User: A tryptophan sits in a loop of this site, beside a helix rich in lysine and arginine. The target is a glutaredoxin domain-containing protein from Plasmodiophora brassicae, and the binder is a 94-residue helical minibinder.

Target: MGSSSSKVQLTPEQVTDQYIKSAFIVMFSRTWCLYCKRLKKLLRQLNVDVAIIEVNKHENGSAIMNVLPSISGCQTTPQLFVGGQFVGGSDDVHRLHAEGKFLPLIEERRSSWNK

Starting binder: SEEEEDEELFEKALENEDDLVELIFKIMRKLKKENSKIPKKIVRKMEIAPEEEILKELKKEAAKSKNPKVRRLLKLIIKSLEAIKKKEEEEEEQ

Predicted structure:
Amino acid sequence: MGSSSSKVQLTPEQVTDQYIKSAFIVMFSRTWCLYCKRLKKLLRQLNVDVAIIEVNKHENGSAIMNVLPSISGCQTTPQLFVGGQFVGGSDDVHRLHAEGKFLPLIEERRSSWNK
Amino acid sequence: SEEEEDEELFEKALENEDDLVELIFKIMRKLKKENSKIPKKIVRKMEIAPEEEILKELKKEAAKSKNPKVRRLLKLIIKSLEAIKKKEEEEEEQ
Repeated sequence: MGSSSSKVQLTPEQVTDQYIKSAFIVMFSRTWCLYCKRLKKLLRQLNVDVAIIEVNKHENGSAIMNVLPSISGCQTTPQLFVGGQFVGGSDDVHRLHAEGKFLPLIEERRSSWNK
Repeated sequence: SEEEEDEELFEKALENEDDLVELIFKIMRKLKKENSKIPKKIVRKMEIAPEEEILKELKKEAAKSKNPKVRRLLKLIIKSLEAIKKKEEEEEEQ
């Protein structure tokens, strides 16, 4: 424990993983993004609770966005994670909803999440 | 007319940010039907730039467009984005 010891710091990847797993449903977003606004509207209409991380206001936002493509394969916002697993962006979630698959996906992953 | 329909939708949407956003997406679909590259530019700018830079780009594109329908549609997007910005500024002041 000498004065030369370094604190253990989380890598950007570890920090991003912590945010992805911080709630059952997490959305990475930008406050002015029209696709983000559209997805927020859908989630409100479906009464889906979501933890929103606004990367344009977040102190770690740039680092998060640099890491997210390696996790999700997606470089844009929004990015929705359910149960710690990537679901998609705005168009993907709207398509799942139109196909009747979005809410069942949530409930399937909720069962595993609560175990 | 289509022009009158679009203006009527804008006037109804002024009281609701969600309706303004949906109107913008409708207009972007109409611009794609006119072979405009502007919807791609808007999407790209949303990922890297603030709303002010998006508005500047749209105003420049409207000023140089030679297609009257494209010019009208761009002006409607500009009006809708400005209305959204004003609503968000009013919410911050309260």

How does the binder meet that tryptophan?

Model: The target's W32 lies against binder M46 and E51. Nearby, binder helix 2 covers the target's L34 and Y35 and pairs acids with its K37, R38, K41 and R44. All structures and binding changes here are computed by a predictive model, not measured. Each mutant is compared with the parent, the best design so far.

User: Take D18Q/F25W/A49L/E88R. Binder D18 and E88 form salt bridges with target R44 and K37, F25 rests on target L34, Y35 and R38, and A49 grazes target W32.

Model: This is expected to hurt badly. No reliable pose emerges, so new contacts are unknown. Removing acids and adding arginine probably suits this positive surface poorly.

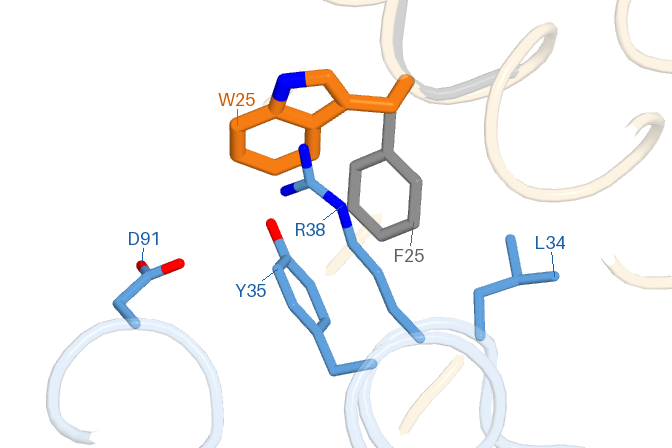
F25W, overlaid on the parent's pose near target L34, Y35 and R38, with the old side chain gray, the new one orange and target residues blue. These views use one predicted model apiece and draw its polar contacts as dashes; only those that persist from model to model count as bonds in the text.

User: What about D18E/F25I/K45M/L81F? Besides the D18 and F25 contacts, K45 brushes target W32 and L81 touches target L34.

Model: The prediction is that it hurts greatly. E18 keeps the aspartate's contacts, but I25 reaches only target R38, M45 and F81 have no stable partner, and binder E22 loses its bridge to target K41. Uncovering the target's hydrophobic L34 and Y35 is a likely cost.

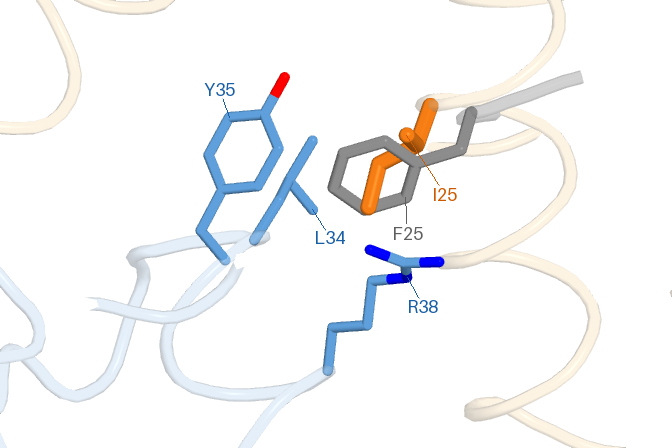
F25I beside target L34, Y35 and R38.

User: And E47R/I48T/E51P? E47 bridges to target R30, touches T76 and hydrogen-bonds to T77. I48 has no regular contact, and E51 lies on target W32.

Model: These swaps are expected to help, and the mutant becomes the parent. R47 gives up target R30 and T77, but lies along Y35 and T76 and bridges to D91. P51 and the neighboring binder P50 sit against target W32, which T48 skims, and binder M46 gains target Y35. Arginine's long chain and charged tip plausibly suit an aromatic ring near an acid, while proline rings stack well on tryptophan. No swap can be credited alone.

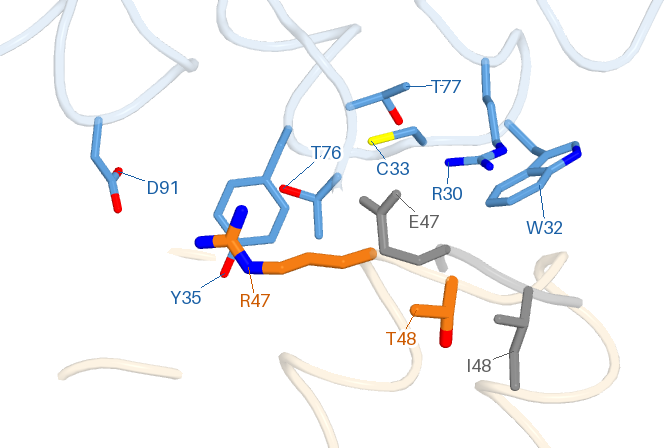
E47R and I48T among target R30, W32, Y35, T76 and D91.

User: From there, E22Q/R47L/L81A/E88S? E22 pairs with target R38 and K41, R47 with target D91 and E88 with target K37, while L81 touches target L34.

Model: That should hurt. Q22 offers only a hydrogen bond to target K41, L47 stays on target Y35 and T76 without the D91 bridge, and A81 and S88 fall out of contact. Lost charge pairing may explain much of it.

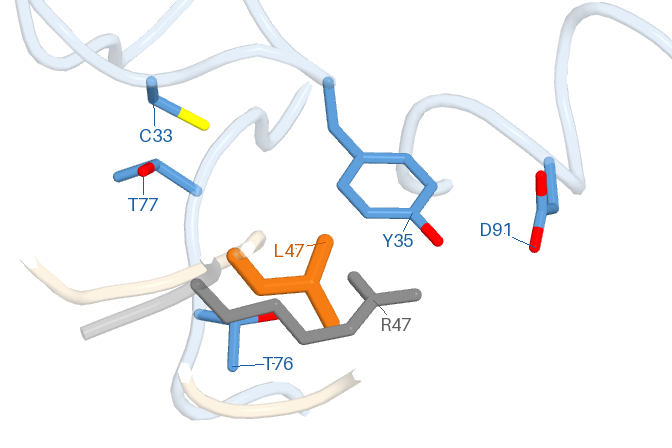
R47L near target Y35, T76 and D91.

User: How does E22D/I24V/R47Q/P51D fare? E22 and R47 hold those same bridges, I24 touches target L34, and P51 meets target W32.

Model: Expect it to hurt severely. D22 bridges only to target K41, while V24 and D51 keep their partners. Q47 gains a backbone hydrogen bond to target R30 but loses D91. That loss, and a charge placed against tryptophan, are possible causes.

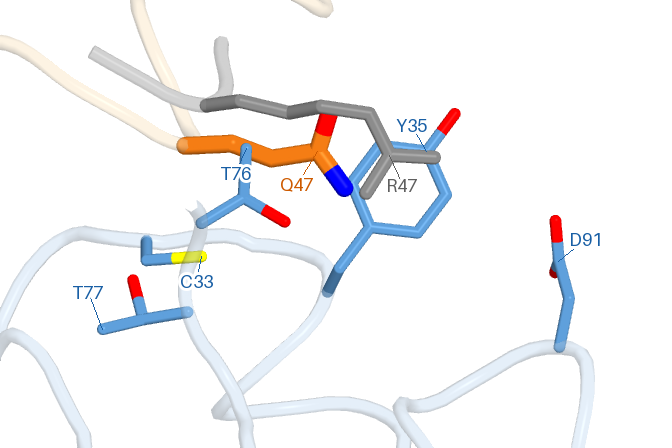
R47Q near target Y35, T76 and D91.

User: Consider D18I/V21W/F25K/R47F. D18 and R47 bridge to target R44 and D91, V21 touches target K37, and F25 covers target L34, Y35 and R38.

Model: By the prediction it hurts heavily, leaving no dependable pose. The new residues cannot form those bridges, and lysine would bring positive charge toward target R38.

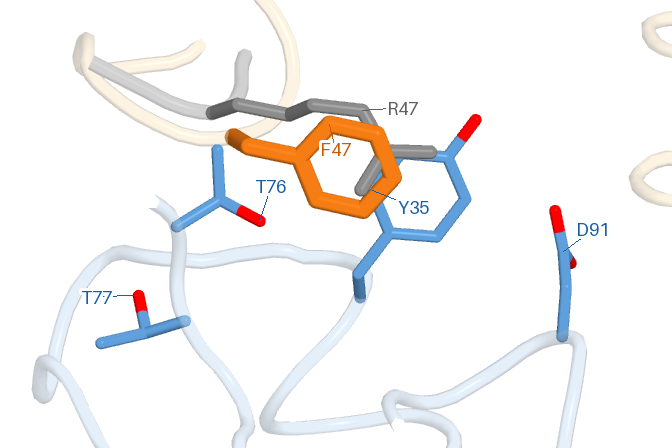
R47F beside target Y35, T76 and D91.

User: What of E17M/F25W/R29K/E88K? E17 and E88 both pair with target K37, F25 sits on the target's L34 and Y35, and R29 is near the like-charged target R38.

Model: It is expected to hurt a great deal, and the model cannot place the binder with confidence. Target K37 would lose its acidic partners and face a lysine. Tryptophan may also be too bulky at binder position 25, though it never appears alone.

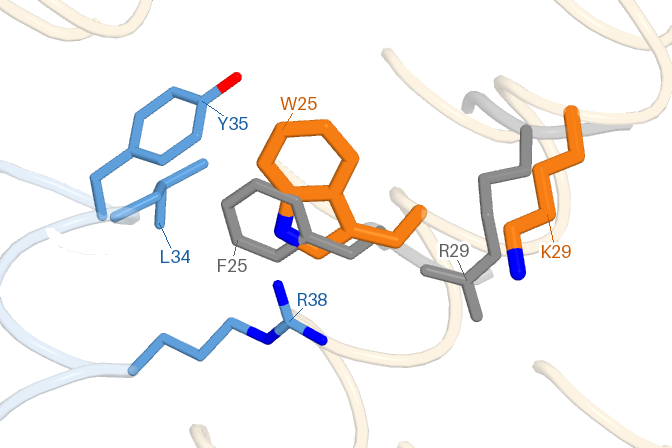
F25W and R29K near target L34, Y35 and R38.

User: And E17W/A49M/P50T? E17 lies against target K37 and pairs with it, while A49 grazes target W32 and P50 rests on it.

Model: This one is predicted to hurt sharply. W17 still touches target K37 but cannot balance its charge. M49 has no lasting contact, and T50 only skims target W32, so both regions probably weaken.

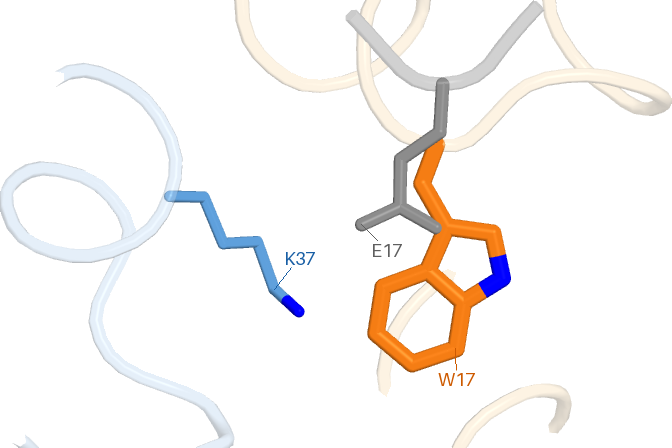
E17W beside target K37.

User: Then E17L/M46R/E88D? E17 and E88 bridge to target K37, and M46 covers target L34 and Y35.

Model: Together they are expected to hurt. D88 keeps its bridge, but L17 merely touches target K37, as binder I84 now does. R46 retains target L34 without Y35, and binder R47 loses target D91. Arginine at 46 may unsettle its neighbor.

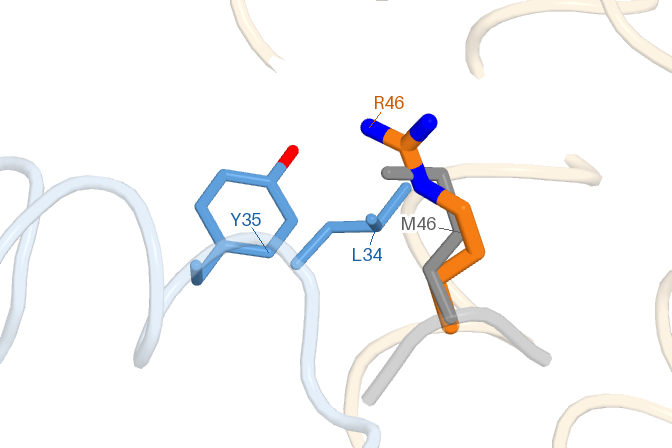
M46R near target L34 and Y35.

User: What happens with D18Q/T48L/P50M/P51I? D18 touches target K41 and pairs with R44. T48 brushes target W32, and both prolines rest on it.

Model: The model expects it to hurt considerably and finds no trustworthy pose. Beyond the missing acid, replacing the prolines may reshape the turn facing target W32, which hydrophobic substitutes need not preserve.

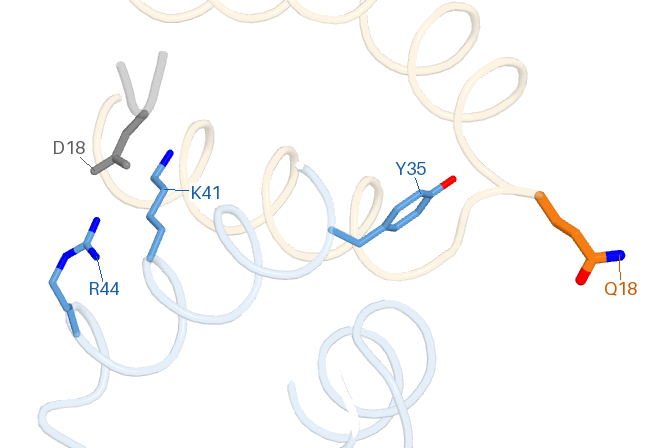
D18Q, overlaid on the parent's pose near target K41 and R44.

User: How about E22D/R29E/I42V/A49S? E22 bridges to target R38 and K41, R29 is close to target R38, I42 has no firm contact, and A49 grazes target W32.

Model: The combination is expected to help, and it is carried forward as the parent. D22 holds target K41 but not R38. E29 and V42 make no steady contact, and S49 still grazes target W32. Since a bridge is lost, the gain may come from R29E removing repulsion with target R38. E22D also appears in a much poorer mutant, so its own effect is unclear.

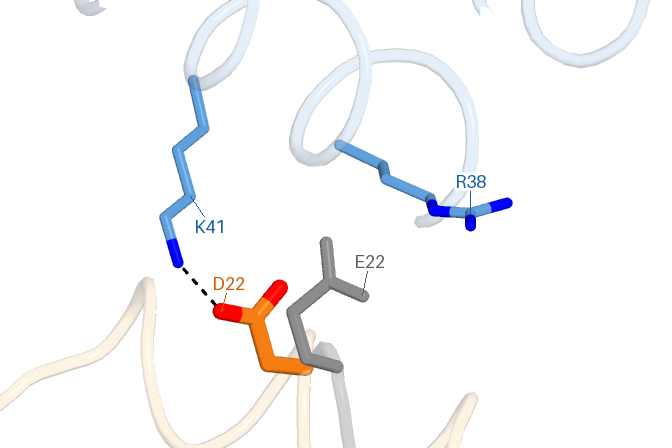
E22D beside target R38 and K41.

User: On that parent, D18S/D19I/V21A/F25N? D18 pairs with target R44, D19 brushes K41, V21 touches K37 and R38, and F25 covers L34, Y35 and R38.

Model: It should hurt drastically, with no credible pose predicted. Binder helix 2 sheds both negative charge and hydrophobic bulk, probably leaving little to hold the target helix.

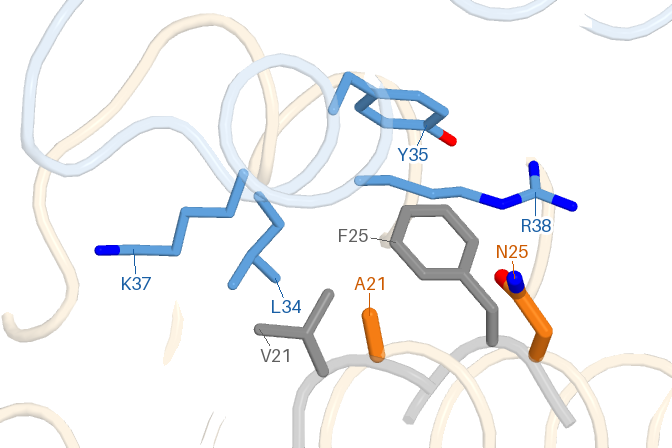
V21A and F25N, overlaid on the parent's pose near target L34, Y35, K37 and R38.

User: And V43T/M46F/T48E/E92Q? M46 lies on target L34 and Y35, while V43, T48 and E92 lightly touch target Y35, W32 and K57, respectively.

Model: These are predicted to hurt. T43 and E48 remain marginal, Q92 loses its contact, and F46 keeps target L34 but misses Y35, as arginine did. Methionine's flexible, nonpolar chain may fit between them better.

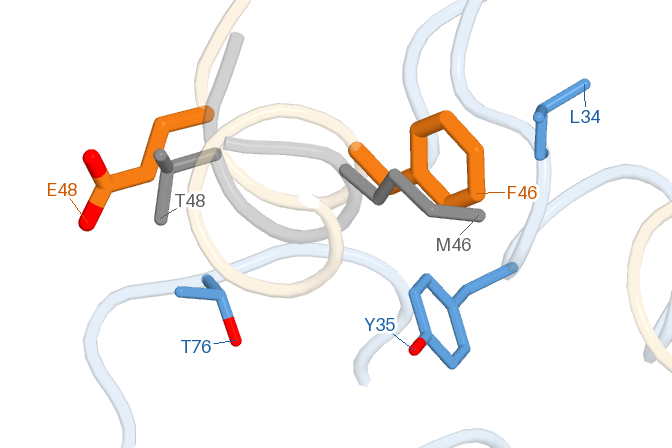
M46F and T48E near target L34, Y35 and T76.

User: What about D18Y/P50Y/L81I? D18 meets target K41 and R44, P50 rests on target W32, and L81 touches target L34.

Model: Expect this to hurt a lot. Y18 lies on target K37 and K41 without the R44 bridge, and Y50 leaves target W32 to graze N56. I81 touches target W32 and L34, and binder D19 gains a bridge to target K41, but these apparently cannot compensate.

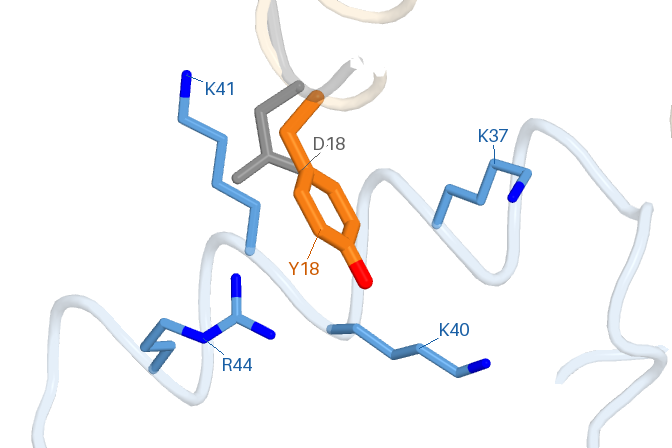
D18Y among target K37, K41 and R44.

User: Take D18E/V21I/T48R/P51I. D18 pairs with target R44, V21 touches target K37 and R38, T48 skims target W32, and P51 sits on it.

Model: The mutant is expected to hurt binding. E18 preserves the bridge and R48 reaches target T76. However, I21 loses target R38, I51 leaves target W32 and only grazes L34, and binder I24 slips off target L34. The looser hydrophobic fit is a plausible cause.

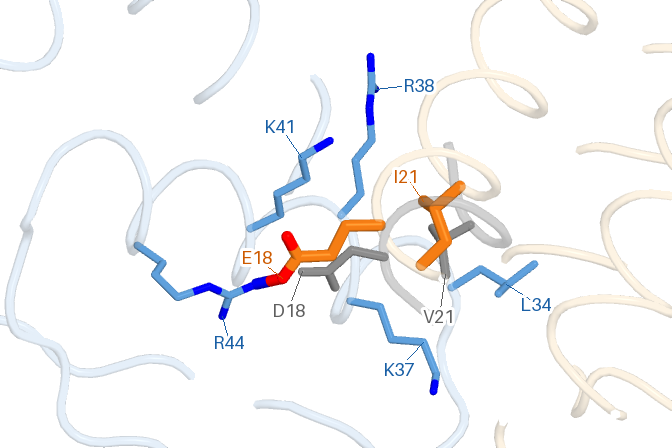
V21I and D18E near target K37, R38, K41 and R44.

User: And F25M/L81A/E88M? F25 covers target L34, Y35 and R38, L81 touches target L34, and E88 pairs with target K37.

Model: This is predicted to hurt. M25 keeps the phenylalanine's partners, but A81 loses contact, M88 trades the bridge for target W32, and binder D22 no longer lies snugly against target K41. The cost may therefore lie more at binder positions 81 and 88.

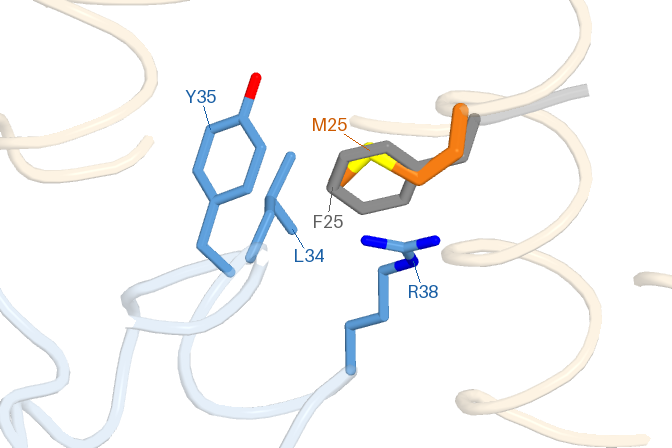
F25M beside target L34, Y35 and R38.

User: Which design comes out best overall?

Model: The one combining E47R/I48T/E51P with E22D/R29E/I42V/A49S. Its interface is confidently modelled, and it is expected to bind better than the start.

Final binder: SEEEEDEELFEKALENEDDLVDLIFKIMEKLKKENSKIPKKVVRKMRTSPPEEILKELKKEAAKSKNPKVRRLLKLIIKSLEAIKKKEEEEEEQ

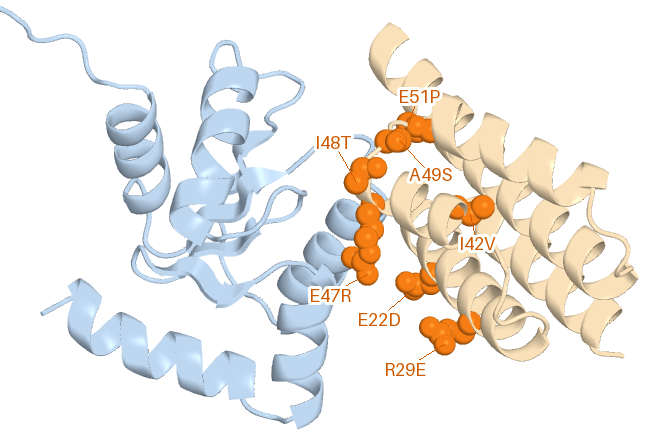
The whole final complex, with the target pale blue, the binder pale orange and side chains that differ from the start as orange spheres.

User: So what does this target want from a binder?

Model: The predictions favor a hydrophobic center with matching charges around it, though grouped swaps make each position's role an inference. Binder I24, F25, M46 and L81 cover target L34, with F25 and M46 also reaching Y35, and a compact V21 fits against target K37 and R38. Binder prolines at 50 and 51 suit target W32.

The target's basic helix favors acids: binder 17 and 88 for K37, 18 for R44 and 22 for K41. Target D91 favors an arginine at binder 47.

The predictions argue against neutralizing those charges, placing positive residues near target K37 or R38, replacing the prolines, or thinning the cover over target L34 and Y35.